Q: The target is an OmpR/PhoB-type domain-containing protein from Streptomyces.

Target sequence: MLVARLRALARRAAAVAPPVLAGSDLSLDVAGRVCRRAGARVELTPREFAVLELLARRAGQAVSKTDLLYHAWPDEAVDPNLVEAHVSALRKKVDAAFHRKSLQTVRGIGYRLVDDRERD

Starting minibinder: MELTLEEVVEKMIEKVEKEKDDDYLHYSYELDDEWSLEADLTMENGKDAVAFILFIEGSNAFARLVIDLDGDKEEAKEELLEFLEENYENR

Here is the predicted structure of the unmutated complex.
């Protein structure tokens, strides 16, 4: 498809390693859409990646369900509970699987990604 | 050797009760090769709650139940059991 070819050309024109959005040993290659925790690749759906991307970009800050919803589901009228379900899936894949607690609920506000490695 | 749904419910609710005052609550139980039950701290209408989310194929949310953290434990077990029977066992 022509659109896919144009995107590939745009990545080559940028000609730089994609940025890594890090909260400790968790990294995101946004351009390549690759997530790693502790060096291991973690398979995320496109929506899971989008949710994690905003949290990583604002690491240390509380991000509301509404902001996550609009980022990961742009132009869609969907239930904010989709954010909750995707955060749950992310916790399973990037926290529980690695015995980490980096994706926190901020009571009354939303969610926050933190660097929890300093506790060990 | 696999847990019955009633045993899964007991395990999940006891885990939630043990950890409900922590800053972080997340627990996952694999029901079978394709299905899992996740418990996550959330908030509903300004109240702390636990979302139980039934997933298929590892990341597809199929159904969701929210239970207040300060509610009756035995009522929570019954609600979760009905949820699993309706959405997992009898689907």
């Amino acid at each position: 498809m022509l659109v896919a070819r144009l995107r590939a050309l745009a990545r080559r024109a940028a000609a730089v390693a994609p940025p890594v959005l890090a909260g400790s040993d968790l990294s995101l290659d946004v351009a390549g859409r690759v997530c790693r925790r502790a060096g291991a690749r973690v398979e995320l759906t496109p929506r899971e990646f989008a949710v994690l991307e905003l949290l990583a970009r604002r690491a240390g800050q509380a991000v509301s369900k509404t902001d996550l919803l609009y980022h990961a589901w742009p132009d869609e009228a969907v239930d904010p509970n989709l954010v909750e379900a995707h955060v749950s899936a992310l916790r399973k894949k990037v926290d529980a699987a690695f015995h980490r607690k980096s994706l926190q609920t901020v009571r009354g506000i939303g969610y926050r990604l933190v660097d929890d490695r300093e506790r060990d | 050797m696999e847990l019955t749904l009633e045993e899964v419910v007991e395990k999940m609710i006891e885990k939630v009760e043990k950890e409900k005052d922590d800053d972080y609550l997340h627990y996952s139980y694999e029901l079978d090769d394709e299905w899992s039950l996740e418990a996550d701290l959330t908030m509903e209408n300004g109240k702390d709650a636990v979302a139980f989310i039934l997933f298929i194929e590892g990341s597809n949310a199929f159904a969701r139940l929210v239970i207040d953290l300060d509610g009756d434990k035995e009522e929570a077990k019954e609600e979760l059991l009905e949820f699993l029977e309706e959405n997992y066992e009898n689907r």

A: All structures and outcomes here are computed predictions, judged at the binding interface, rather than measurements.

Q: What does Glu38Met + Asp40Glu + Ile53Ala do to the binder?

A: Predicted affinity holds about level, so the starting design remains the incumbent. On the second strand, Met38 trades a salt bridge with target Lys92 for packing, while Glu40 still pairs with target Arg91. Ala53 loses touch with target Ala85. The pose shifts, and new contacts may offset those lost.

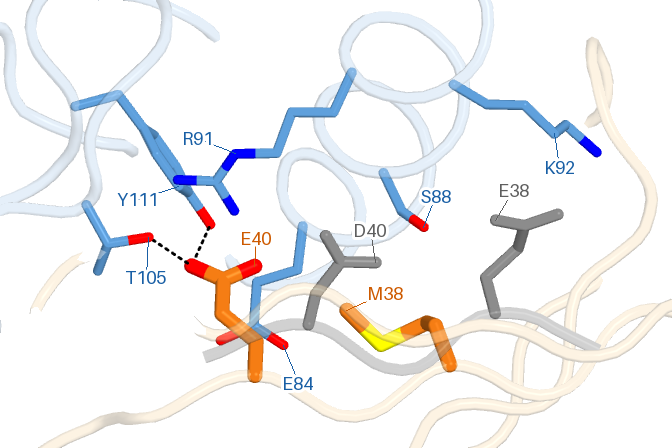
Asp40Glu and Glu38Met near target Ser88, Arg91 and Lys92, with old side chains gray, new ones orange and target residues blue. Here and below, any dashes link polar atoms that lie close in one sampled model; the discussion ignores those that don't recur across predictions.

Q: What about Met43Leu + Arg64Lys?

A: The design is less likely to bind, by the model, and is dropped. Met43 lay against target Gly108, and Arg64 engaged target Asn81 and Glu84. Lysine keeps the charge with fewer hydrogen-bond donors, but without a reliable pose the cause is uncertain.

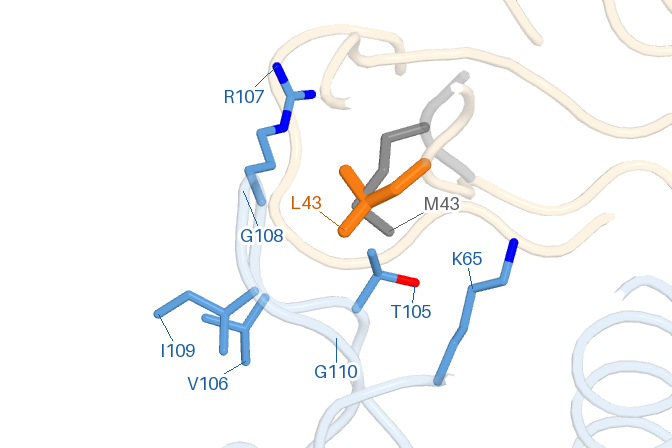
Met43Leu beside target Arg107 and Gly108.

Q: And Lys20Tyr + Ile53Val + Phe55Tyr?

A: Predicted affinity decreases sharply, and the incumbent stays. Ile53 and Phe55, on the third strand, covered target Ala85, while Lys20 only grazed target Arg107. A hydroxyl may suit that small nonpolar patch poorly, though the pose is too uncertain to tell.

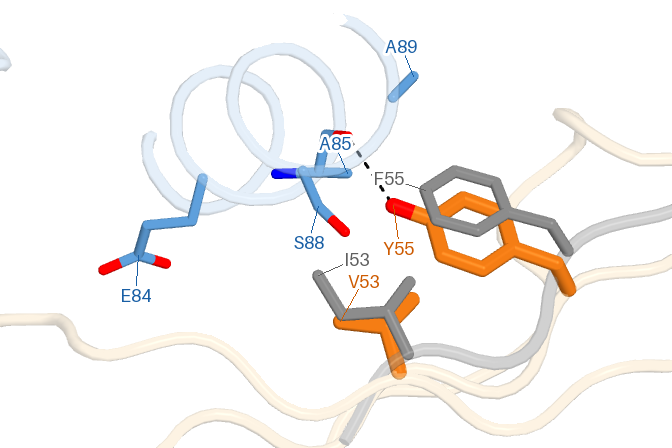
Phe55Tyr and Ile53Val near target Ala85, Ser88 and Ala89.

Q: How does Asp40Glu + Asp48Gly fare?

A: It is expected to be a weaker binder, has no dependable pose and is discarded. Glu40 was tolerated in the first round, so suspicion falls on Gly48, which removes the salt bridge to target Arg107 and may loosen its strand.

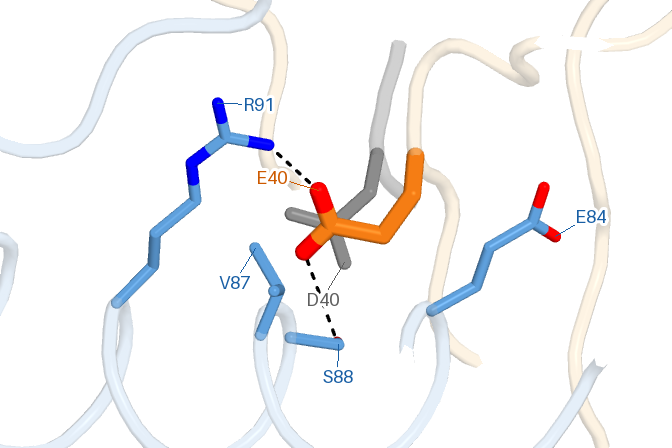
Asp40Glu near target Ser88 and Arg91.

Q: What happens with Glu30Asp + Ile53Met + Ala61Leu?

A: The modelled interface improves, making this the incumbent. Asp30 preserves the salt bridge to target Lys92. Flexible Met53 touches target Glu84 as well as Ala85, and Leu61 rests on Ala85, which alanine scarcely reached. Fuller coverage of this helix may explain the gain.

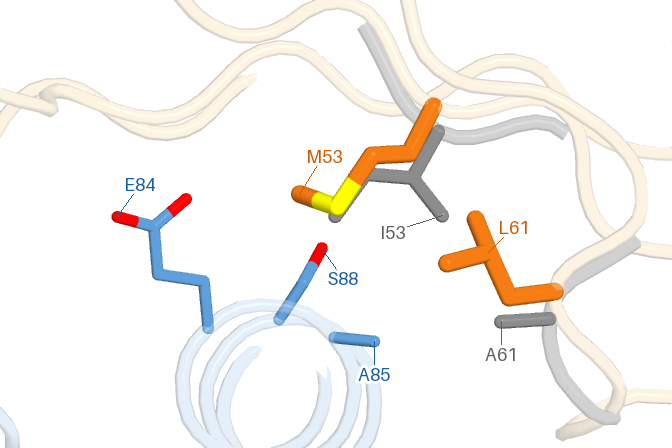
Ile53Met and Ala61Leu beside target Glu84 and Ala85.

Q: And Tyr24Ser + His26Phe?

A: This is far less likely to bind, by the model, and is rejected. In its loop, Tyr24 nestled among target Arg91, Asp95, Lys101, Leu103 and Gln104, hydrogen-bonding to Asp95. Serine retains only Lys101. Phe26 widens its contacts, so the missing tyrosine is the likelier cause.

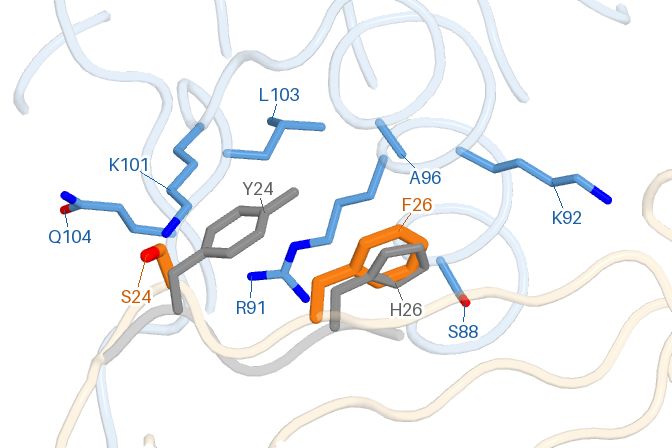
Tyr24Ser and His26Phe near target Arg91, Lys92, Lys101 and Leu103.

Q: What does Lys20Tyr + Arg64Gln do?

A: Predicted affinity decreases, so neither is kept. Tyr20 still hydrogen-bonds to target Arg107, but binder residues 22 and 23 lose their bonds to it. On the fourth strand, neutral Gln64 holds target Asn81 yet gives up the salt bridge with Glu84. Either loss could matter.

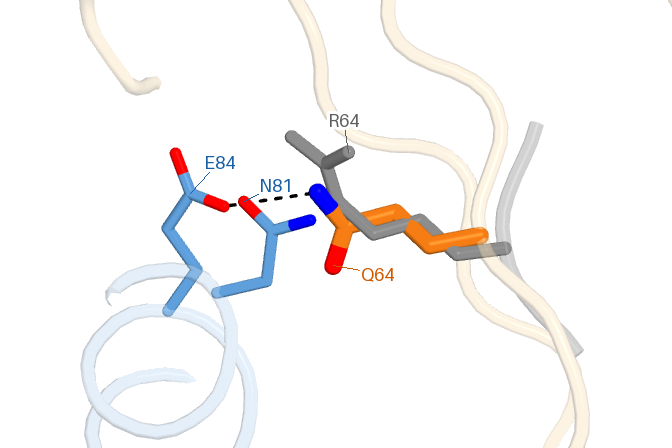
Arg64Gln beside target Asn81 and Glu84.

Q: How about Phe55Leu + Ser59Thr?

A: A stronger binder is expected, and both carry forward. Leu55 largely withdraws from target Ala85 and Ser88. Thr59, with its extra methyl, exchanges hydrogen bonds to target Glu48 and Lys93 for packing against Glu48 and His86. New polar contacts elsewhere, to target Ser88, Lys92 and Lys101, may contribute.

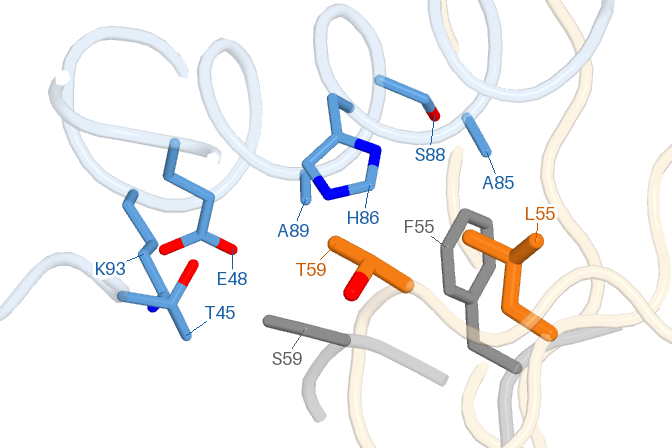
Ser59Thr and Phe55Leu near target Glu48, Ala85 and His86.

Q: And Asp23Leu + Thr59Arg?

A: The modelled interface deteriorates, leaving the incumbent in place. Leu23 keeps the backbone hydrogen bond with target Thr105 but cannot pair with Arg107. Arg59 only brushes target Glu48 despite their opposite charges, and loses His86, suggesting a poorer fit than threonine.

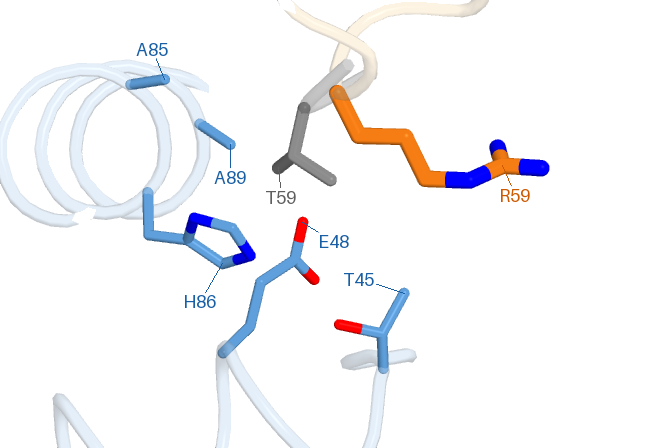
Thr59Arg near target Thr45, Glu48 and His86.

Q: What comes of Asp23Asn + Met43Glu?

A: Predicted affinity increases, and this becomes the incumbent. Asn23 also forfeits the salt bridge to target Arg107, so that bridge appears dispensable; it keeps Thr105 and adds packing on Gln104. Glu43 replaces methionine's packing with a hydrogen bond to the backbone of target Gly108. Their shares cannot be separated.

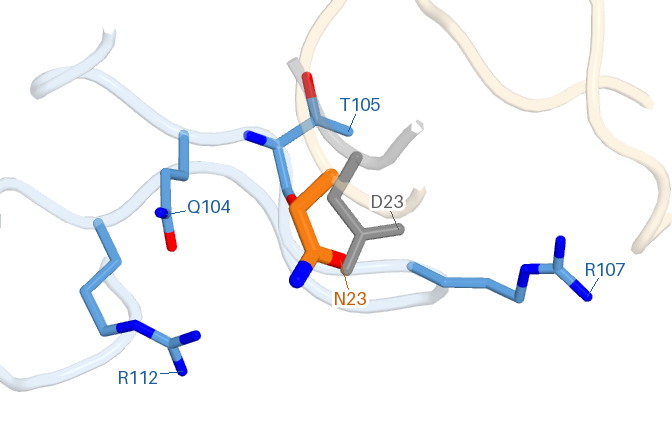
Asp23Asn beside target Gln104, Thr105 and Arg107.

Q: What about Ser36Glu + Glu38His?

A: The design is more likely to bind, by the model, and both are adopted. Ser36 hardly reached target Lys92, whereas the longer, acidic Glu36 forms a salt bridge, taking over from Glu38. His38 keeps the hydrogen bond to target Ser88 and lays its ring against Ser88 and Lys92. The substitutions seem complementary.

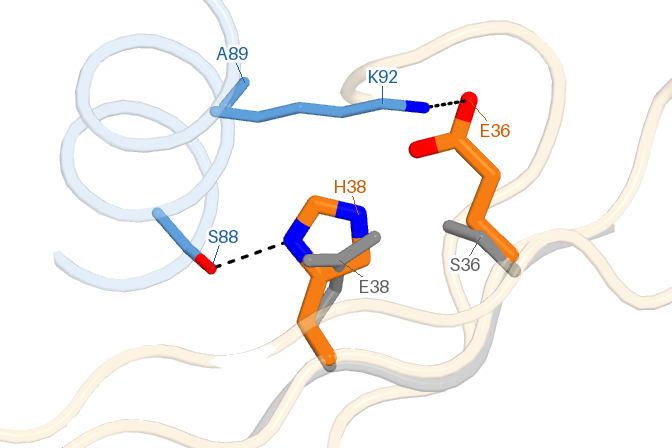
Glu38His and Ser36Glu near target Ser88 and Lys92.

Q: And His26Tyr + His38Thr?

A: A weaker binder is expected, so both histidines stay. On the first strand, Tyr26 retains its contacts and adds target Ala96. Thr38, probably too short, loses the hydrogen bond to target Ser88 and the packing on Lys92.

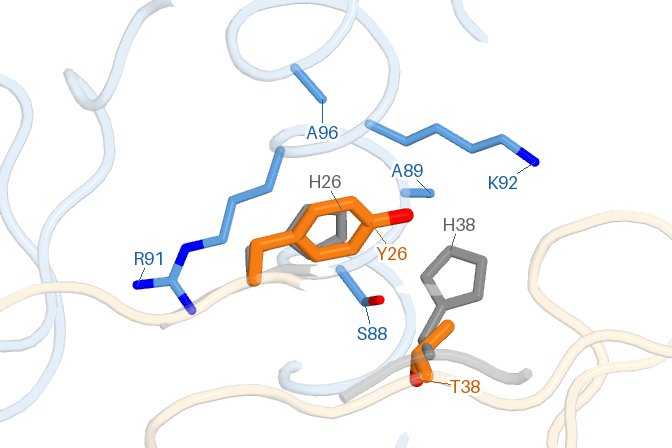
His26Tyr and His38Thr near target Ser88, Lys92 and Ala96.

Q: How does Tyr24Arg + Glu43Ile + Leu61Phe fare?

A: Predicted affinity decreases, and the set is discarded. Ile43 packs widely around target Gly108, and Phe61 extends from target Asn81 to Leu82 and Ala85. Arg24, however, loses target Arg91, Asp95 and Leu103, which again hints that the tyrosine ring matters. Binder Asp48 also loses its salt bridge.

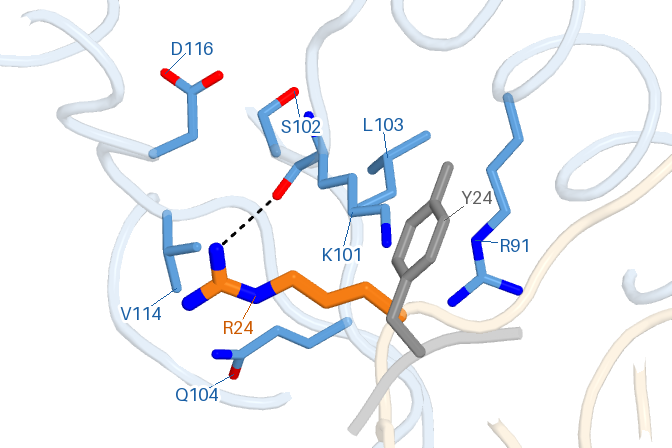
Tyr24Arg near target Arg91, Lys101, Leu103 and Gln104.

Q: What does Asp40Tyr + Thr59His do?

A: The modelled interface deteriorates, and the incumbent stands. Tyr40 hydrogen-bonds to target Glu84 but sacrifices the salt bridge with Arg91 and the hydrogen bond to Ser88. His59 leaves target Glu48 and His86 for Thr45. Both plausibly cost something.

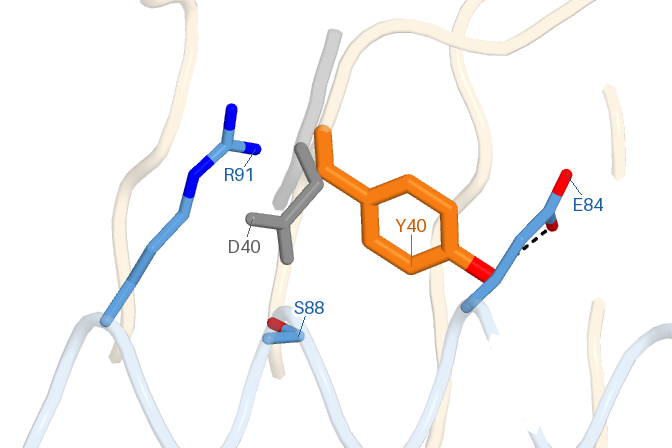
Asp40Tyr beside target Glu84, Ser88 and Arg91.

Q: And Glu19Phe + Glu43Ile?

A: Predicted affinity is essentially unchanged, so the incumbent is retained. Glu19, in the first helix, only grazed target Lys101, and Phe19 finds no lasting partner. Ile43 swaps the hydrogen bond to target Gly108 for packing on Arg107, suggesting that bond is replaceable.

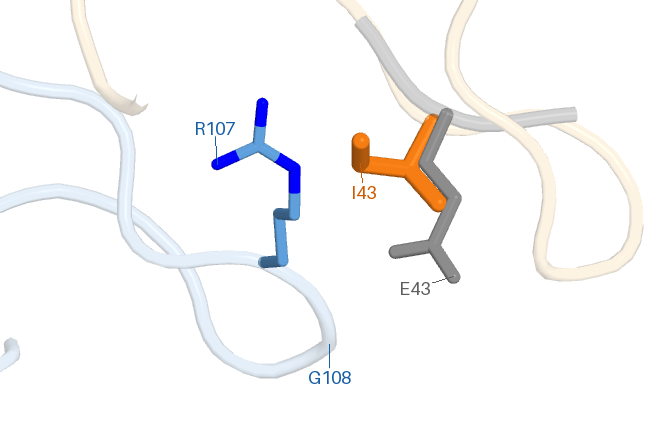
Glu43Ile beside target Arg107 and Gly108.

Q: What happens with Asn23Asp + Met53Ile + Thr59Gly?

A: Binding is less likely, by the model, and none is kept. Asp23 regains the salt bridge to target Arg107 but loses Gln104 and Thr105. Ile53 touches the same residues as methionine, while Gly59, lacking a side chain, nearly lets go of target Glu48 and His86. The losses at 23 and 59 are the likelier explanation.

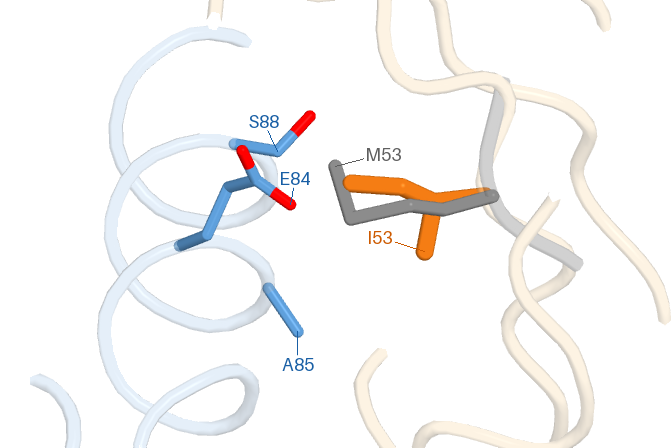
Met53Ile near target Glu84 and Ala85.

Q: And Asp40Lys + Arg64Ile?

A: A much weaker binder is expected, and it is rejected. Both substitutions remove salt-bridge partners: Lys40 would put a positive charge near target Arg91, and Ile64 cannot pair with target Glu84. That reading is tentative, since no trustworthy pose emerges.

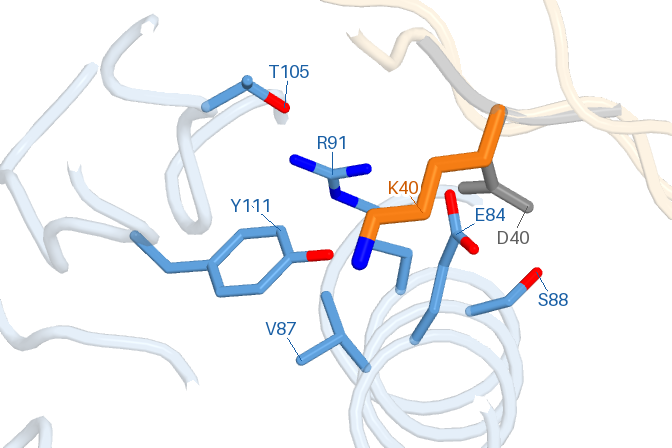
Asp40Lys, laid onto the earlier design's pose, near target Ser88 and Arg91.

Q: Which design is best overall?

A: The incumbent formed by Ser36Glu + Glu38His, which also carries Asp23Asn, Glu30Asp, Met43Glu, Ile53Met, Phe55Leu, Ser59Thr and Ala61Leu. It is expected to be a far stronger binder than the start, with a confidently modelled interface.

Final sequence: MELTLEEVVEKMIEKVEKEKDDNYLHYSYDLDDEWELHADLTEENGKDAVAFMLLIEGTNLFARLVIDLDGDKEEAKEELLEFLEENYENR

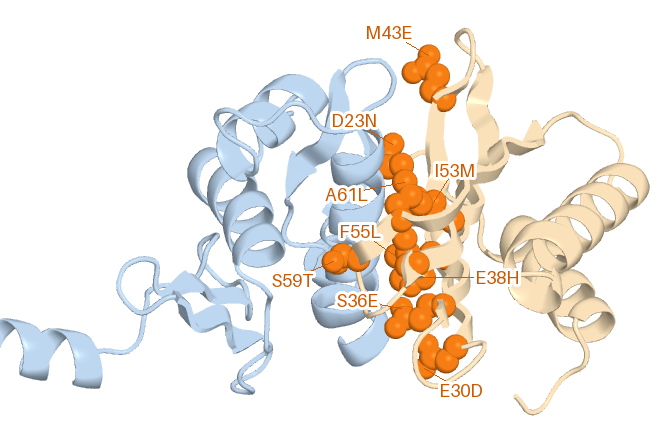
The final complex, with the target pale blue, the binder pale orange and side chains that differ from the start as orange spheres.

Q: What does this target want from a binder?

A: The predictions favor matched charges: acids at binder positions 30 and 36 for target Lys92, at 40 for Arg91 and at 48 for Arg107, plus arginine at 64 for Glu84. They favor tyrosine at 24, bonded to target Asp95, and histidines at 26 and 38 against target Ser88 and Lys92. Binder Met53 and Leu61 cover the target helix from Asn81 to Ala85, compact Thr59 fits against target Glu48 and His86, and Asn23 pairs with the backbone of target Thr105. Position 43 accepts glutamate or isoleucine.

They disfavor replacing binder Tyr24 or Arg64, removing the acid at 40 or 48, and putting a bulky residue or glycine at 59. Since substitutions always come in groups, each preference is an inference.